Substitutions in a nanobody against a phage DUF6950 protein

The target, a DUF6950 domain-containing protein from an unclassified Caudoviricetes phage (possibly just one domain of it): MRIQNWPRVIADQIKEHSNIPFEWGKKDCCLAVADIVNLYAGFDIAEDFRGKYKTLLGSKRALKTYGQGDIKSTIDTMMTEIPVEEAGRGDLALVKTEAGESLAILFSTRAWAMGENGMVALTMDKVICTWRVE

The starting nanobody, 117 residues long: EVQLVESGGGLVQTGGSLRLSCTASGSVSLNGETGWYRQVPGTQYELVAGIGFFDRLKYEDSVKGRFTISRDNAKNTLYLQMNSLKPEDTGMYYCAGDDLDTLLYSWGQGTQVTVSS

Computed backbone of the complex, before any changes:
Amino acid sequence: MRIQNWPRVIADQIKEHSNIPFEWGKKDCCLAVADIVNLYAGFDIAEDFRGKYKTLLGSKRALKTYGQGDIKSTIDTMMTEIPVEEAGRGDLALVKTEAGESLAILFSTRAWAMGENGMVALTMDKVICTWRVE
Amino acid sequence: EVQLVESGGGLVQTGGSLRLSCTASGSVSLNGETGWYRQVPGTQYELVAGIGFFDRLKYEDSVKGRFTISRDNAKNTLYLQMNSLKPEDTGMYYCAGDDLDTLLYSWGQGTQVTVSS
């Protein structure tokens, strides 16, 4: 699943996303992360959601319609949850922010999530759960 | 510029001990994922001992019980205590740290360990 030079891909993508504005339905808390995972692991966890919403409210409706109602339950149908203490570089995480839940990529001992003006590094205490990216 | 410096290698007899040190500076941190790697002549690099996310320790099977990885966060320094050394432990030992500017691992120049019969 992961490509040979996957750490370089993640590093480059984090840098490329450093100045991209948050936009529901394009580069948001889930789709930005899904785009990056697709590049280094070759599968699109957000395939069923693309083109289905343009707003916060639309994203919640899309989770009910095309997912399992929330982010964690939806990802659980596609990926294997692992204990947080077993997670490492390139694994997927769910993080808690003041704005709600977001997907993140574990890298450089941080959880990288899409913020208002690009990807930001969150400390590991923000991680709720993790999934193995094969 | 050199941001990782390994030291402590040398020539030692079978059964002897060495303590390797690695000091990081600049943008390189040994406070996150870090470890010691070695290259035995004619082989690829292999992880000898590492400290991962959540401070998990990992050792190559052939060194378990003989080698101990540790670090001193105040000195930004990583150590490898190598006991009961064997000729097959001979090789160039490298320290790897997390470069916070590139988001990739950074490596030192290495320190040679030679174990004689």

The site combines a helical stretch of the target (P7, R8, A11, I14, K15), the segment from V84 to R89, a strand and loop region from L106 to W112, and M124 and V127. The nanobody meets it with all three CDR loops. Numbering runs sequentially along each chain and follows no antibody scheme. Every structure and outcome here is a model's prediction, plausible but untested by experiment. Each step is compared with the parent sequence, the best design up to that point.

Step 1. What happens with G52→T in the binder's CDR2 and Y105→Q in CDR3? Result: Predicted binding is improved, and both substitutions enter the parent sequence. Glycine has no lasting contact, whereas T52 hydrogen-bonds to the backbone of target E85. Q105 rests against target R89, as the tyrosine does. Binder E33 trades contact with T109 for hydrogen bonds with R89, and binder R56 gains a salt bridge to E86. The threonine hydroxyl is a plausible contributor, but the two substitutions cannot be credited separately.

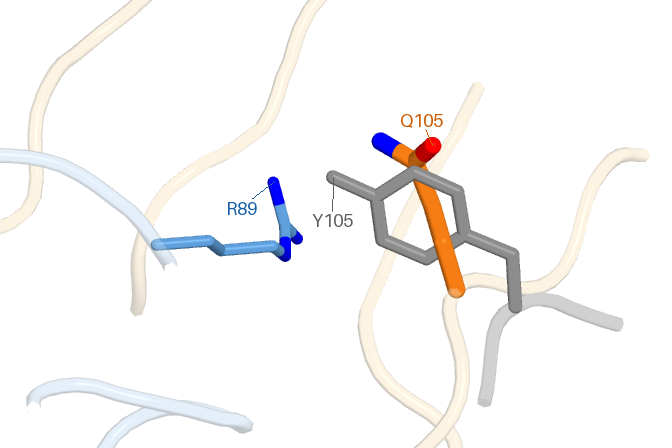
Y105→Q beside target R89, with the old side chain gray, the new one orange and target residues blue. Dashes in these pictures mark polar contacts in a single prediction; the discussion ignores those that don't recur across predictions.

Step 2. How do D98→Y and L103→F, both in CDR3, fare? Result: They bring a large predicted loss, and the model finds no reliable placement for the binder. In the parent, D98 forms a salt bridge with target R89 and hydrogen bonds with T109, while L103 nestles among A11, I14, K15, F107, S108 and W112. Tyrosine removes the charge and both substitutions add bulk, so either could be responsible.

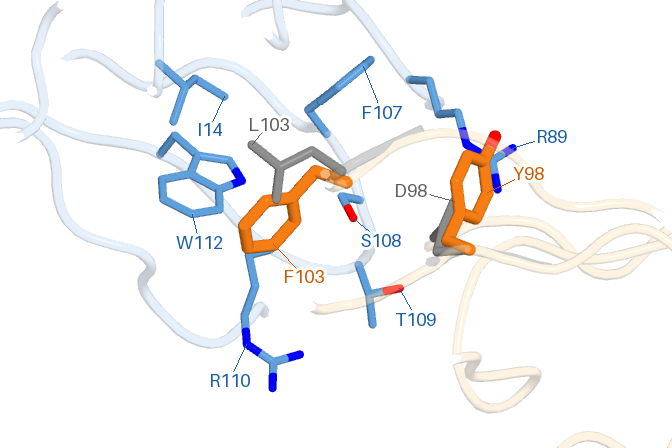
D98→Y and L103→F overlaid on the parent's pose, near target I14, R89, F107, T109 and W112.

Step 3. What follows from T52→G together with F54→L in CDR2? Result: The variant is far inferior by the score, with no dependable docking. Glycine cannot supply the threonine's hydrogen bond to the target's E85 backbone. Leucine offers less surface than F54, which lies against V84, E85, M124 and V127. Both losses could matter.

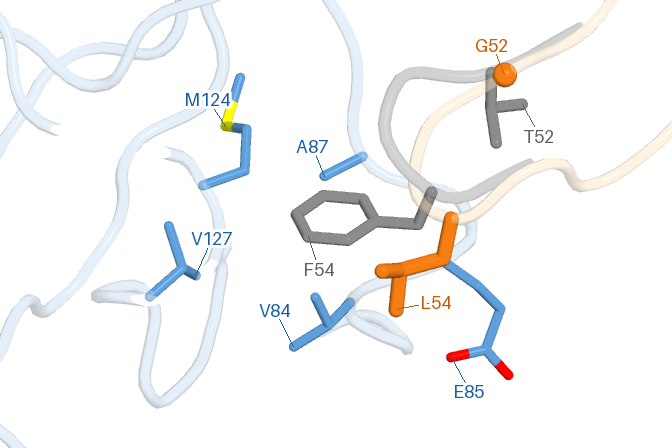
T52→G and F54→L overlaid on the parent's pose, near target V84, E85, M124 and V127.

Step 4. What does F54→E do by itself? Result: Predicted binding is much weaker, and the binder's position becomes uncertain. The ring normally covers a largely nonpolar patch formed by target V84, M124 and V127. A carboxylate there would probably be poorly solvated and repelled by neighboring E85.

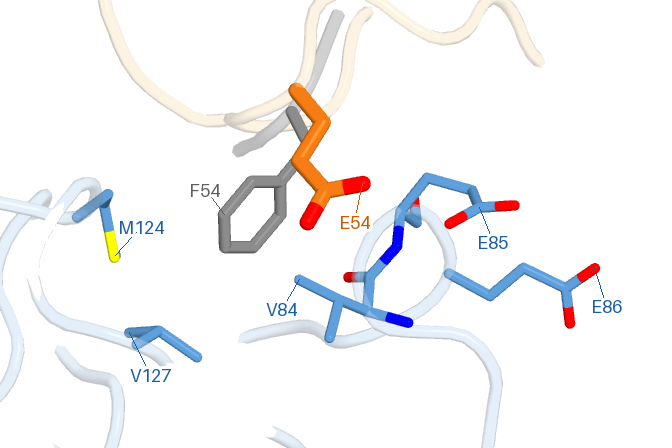
F54→E overlaid on the parent's pose, near target V84, E85, M124 and V127.

Step 5. What comes of E33→D in CDR1 with R56→Q in CDR2? Result: Predicted binding is sharply reduced, and no convincing complex emerges. In the parent, E33 holds target R89 through a salt bridge and hydrogen bonds, and R56 pairs with target E86. Aspartate shortens the first side chain and glutamine neutralizes the second, putting both ion pairs at risk.

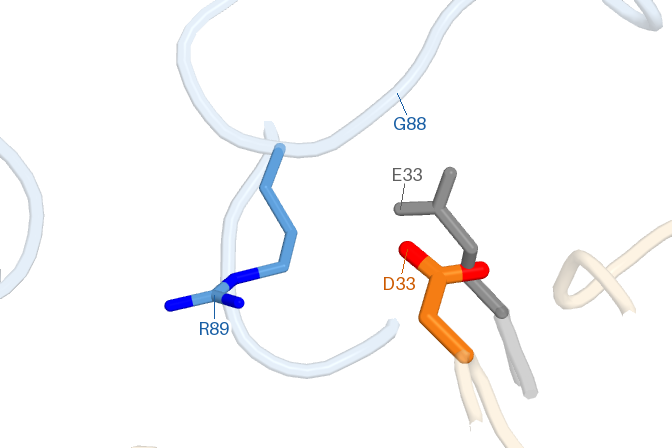
E33→D beside target G88 and R89.

Step 6. How does the design respond to R56→G in CDR2 and D101→E in CDR3? Result: This is a predicted gain, and both substitutions are carried forward. G56 gives up the salt bridge with target E86 and only grazes E85, while binder residue 101 brushes K15 before and after. The contacts do not explain the gain, though they show that this salt bridge is dispensable here.

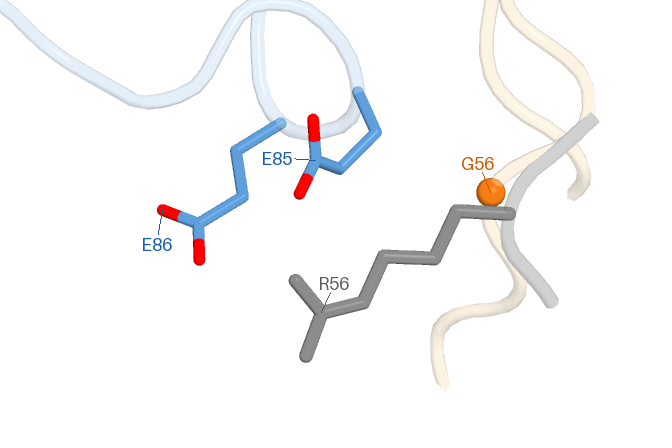
R56→G beside target E85 and E86.

Step 7. What is the effect of F53→Q in CDR2? Result: The modelled interaction gets stronger, and Q53 joins the parent sequence. Phenylalanine touches target G88, R89, L106, F107, T109 and M124, but glutamine keeps only M124. Meanwhile, binder D98 exchanges packing for hydrogen bonds with T109, and T52 settles against E86. Removing the ring may let these neighbors seat better, so a residue with many contacts can still be worth replacing.

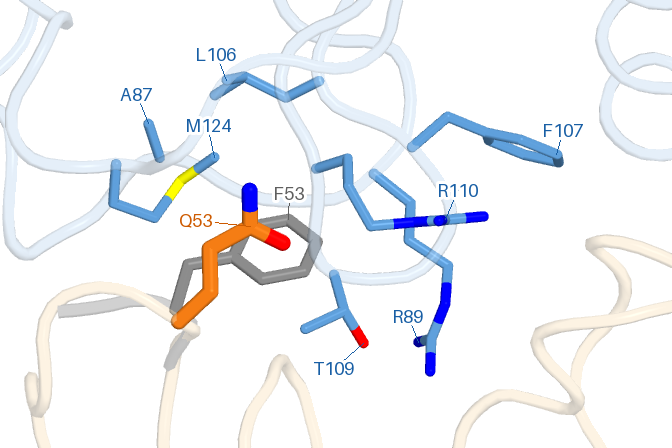
F53→Q near target R89, L106, F107, T109 and M124.

Step 8. What happens with G56→R in CDR2 and L100→R in CDR3? Result: Predicted binding is much weaker. R56 merely skims target E85 and does not recover its salt bridge. R100 loses the leucine's light contact with S108, T109 and R110, perhaps repelled by that last residue. Hydrogen bonds from binder E33 to R89 and from T52 to E85 disappear, and new contacts by E33 and Q53 with T109 and A87 evidently do not compensate.

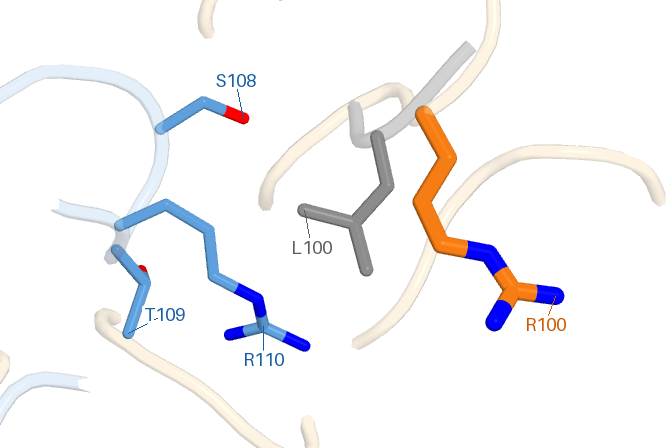
L100→R near target S108, T109 and R110.

Step 9. How do D98→E and L100→E in CDR3 compare with the parent? Result: The pair is far inferior by the score. E98 keeps the hydrogen bonds to target T109 but loses the salt bridge to R89, and E100 makes no persistent contact. Binder E33 and T52 again lose hydrogen bonds to R89 and E85. The longer acid at 98 may misplace its charge, although the substitution at 100 could also shift the loop.

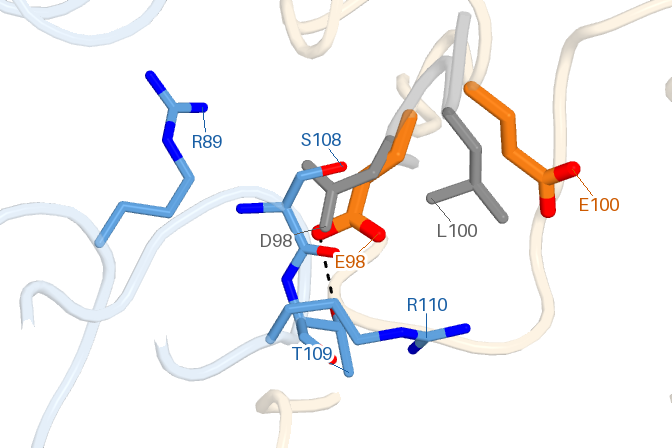
D98→E and L100→E near target R89, S108, T109 and R110.

Step 10. What does T52→L in CDR2 do? Result: It causes a large predicted loss, leaving the binder without a well-defined position. T52 fits against target E85 and E86 and hydrogen-bonds to the E85 backbone. Leucine is larger and has no hydroxyl, which suggests that this spot suits a small polar side chain.

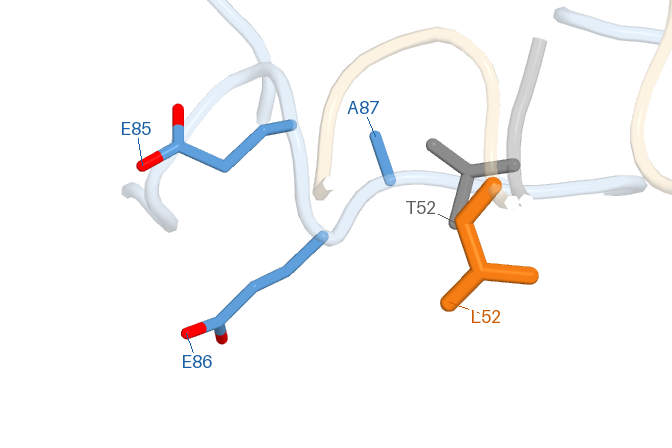
T52→L overlaid on the parent's pose, near target E85, E86 and A87.

Step 11. What follows from L100→D and Q105→L in CDR3? Result: The modelled interaction gets much weaker. D100 keeps only a glancing contact with target S108, and L105 still lies against R89. The backbone hydrogen bonds of binder E33 to R89 and of L103 to S108 are lost, while E33 and Q53 gain contacts with T109. The interface appears to shift, but neither substitution can be singled out.

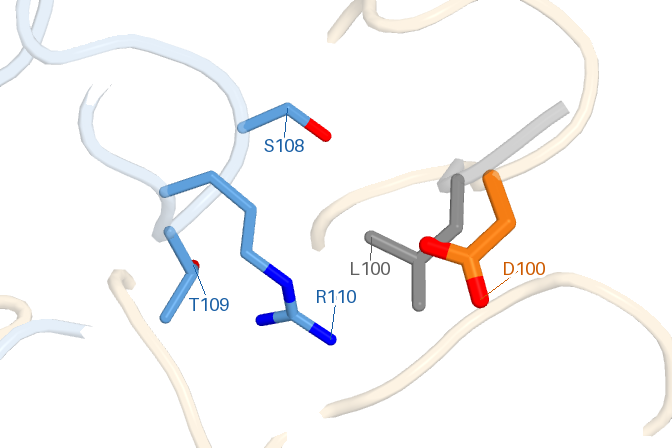
L100→D near target S108, T109 and R110.

Step 12. How do F54→D in CDR2 and L100→I in CDR3 fare? Result: Predicted binding is greatly reduced, and the model cannot place the binder with confidence. In this parent, F54 covers target V84, E85, L106, M124 and V127, while L100 is peripheral. Given step 4, an acid on that nonpolar patch is the likelier cause, though isoleucine may contribute.

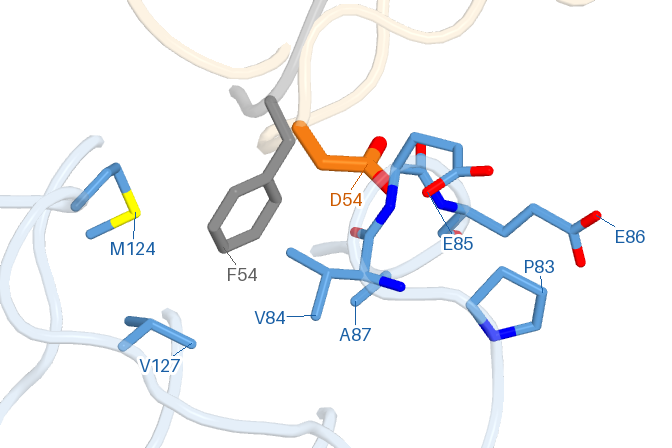
F54→D overlaid on the parent's pose, near target V84, E85, M124 and V127.

Step 13. What does L103→F in CDR3 do alone? Result: The variant is far inferior by the score. Phenylalanine touches the same target residues as leucine, including I14, F107 and W112, but the backbone hydrogen bond to S108 is gone. Binder E33 and D98 also lose their salt bridges to R89. The ring probably overfills the pocket and displaces the binder enough to break these more distant bonds.

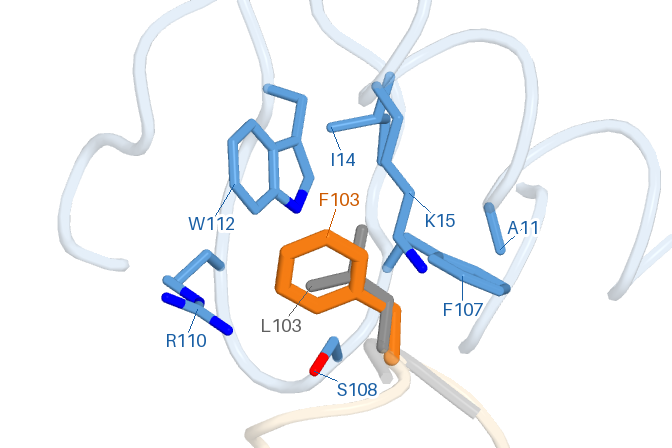
L103→F among target A11, I14, K15, F107, S108 and W112.

Step 14. What is the effect of E33→D in CDR1 alone? Result: Predicted binding is much weaker. D33 still touches target G88 and R89 and bonds to the R89 backbone, but it loses the salt bridge and the hydrogen bond made by its own backbone. Binder L103 also loses its bond to S108. With the charge unchanged, glutamate's extra methylene seems to provide the necessary reach.

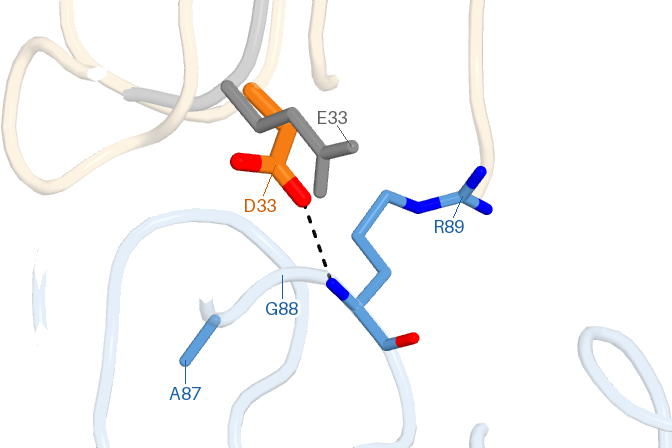
E33→D beside target A87, G88 and R89.

Step 15. What comes of T52→G in CDR2 combined with L103→F in CDR3? Result: The predicted loss is large, with no trustworthy arrangement of the complex. Glycine removes the side chain that bonds to target E85, and phenylalanine enlarges the residue lying between I14, F107 and W112. L103→F is damaging alone, so the glycine's share is unknown.

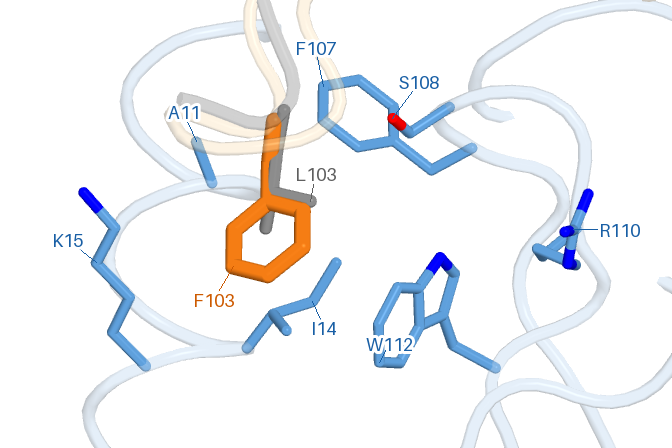
L103→F among target A11, I14, F107, S108 and W112.

Step 16. How does the design respond to D98→S in CDR3? Result: The modelled interaction gets far weaker, and no clear binding position remains. D98 links target R89 and T109 through a salt bridge and hydrogen bonds. Serine can hydrogen-bond but is shorter and uncharged, so it probably cannot serve both partners.

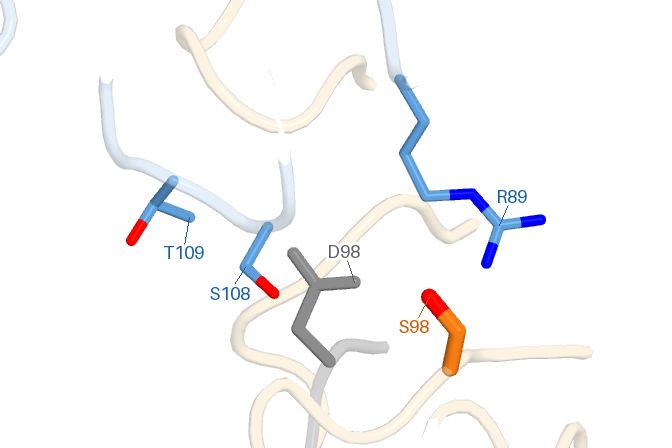
D98→S near target R89, S108 and T109.

Step 17. What happens with D99→T in CDR3? Result: Predicted binding is sharply reduced. Both residues make only marginal contact with target S108, so direct contacts do not explain the loss. Binder E33 and D98 lose their salt bridges to R89, while E33 and Q53 gain contacts with T109, and binder K58 with E86. D99 may help to shape the loop that presents D98.

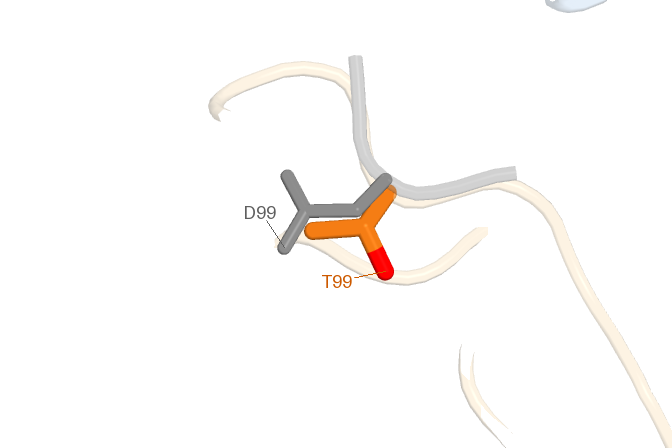
A close-up of D99→T, with no target residue near enough to be drawn.

The best design overall is the one from step 7, which carries G52→T, F53→Q, R56→G, D101→E and Y105→Q. It is far superior to the start by the score, and its interface is predicted with confidence.

Its sequence: EVQLVESGGGLVQTGGSLRLSCTASGSVSLNGETGWYRQVPGTQYELVAGITQFDGLKYEDSVKGRFTISRDNAKNTLYLQMNSLKPEDTGMYYCAGDDLETLLQSWGQGTQVTVSS

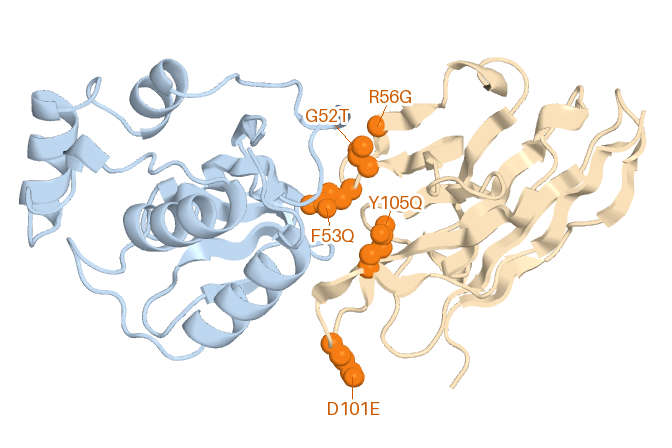
The final complex, with the target pale blue, the binder pale orange and the side chains that differ from the start as orange spheres.

What does this target want from a binder? The predictions favor two precisely sized acids around target R89: glutamate at binder position 33 and aspartate at 98, the latter also bonding to T109. They favor a small hydrogen-bonding residue, threonine, at 52 beside the E85 backbone, and the less bulky glutamine over phenylalanine at 53. Nonpolar contact comes from F54 on the V84, M124 and V127 patch and from L103 between I14, F107 and W112. L104, never varied, adds contact with P7, R8 and A11, and Q105 rests on R89.

The predictions disfavor acids at 54, a larger ring at 103, leucine at 52, a shorter acid at 33 and loss of charge at 98. D99 is best retained despite its slight contact. So, more tentatively, is L100, whose replacements all fare poorly but always accompany another substitution. Above all, the modelled losses warn against disturbing the bonds around R89, even indirectly.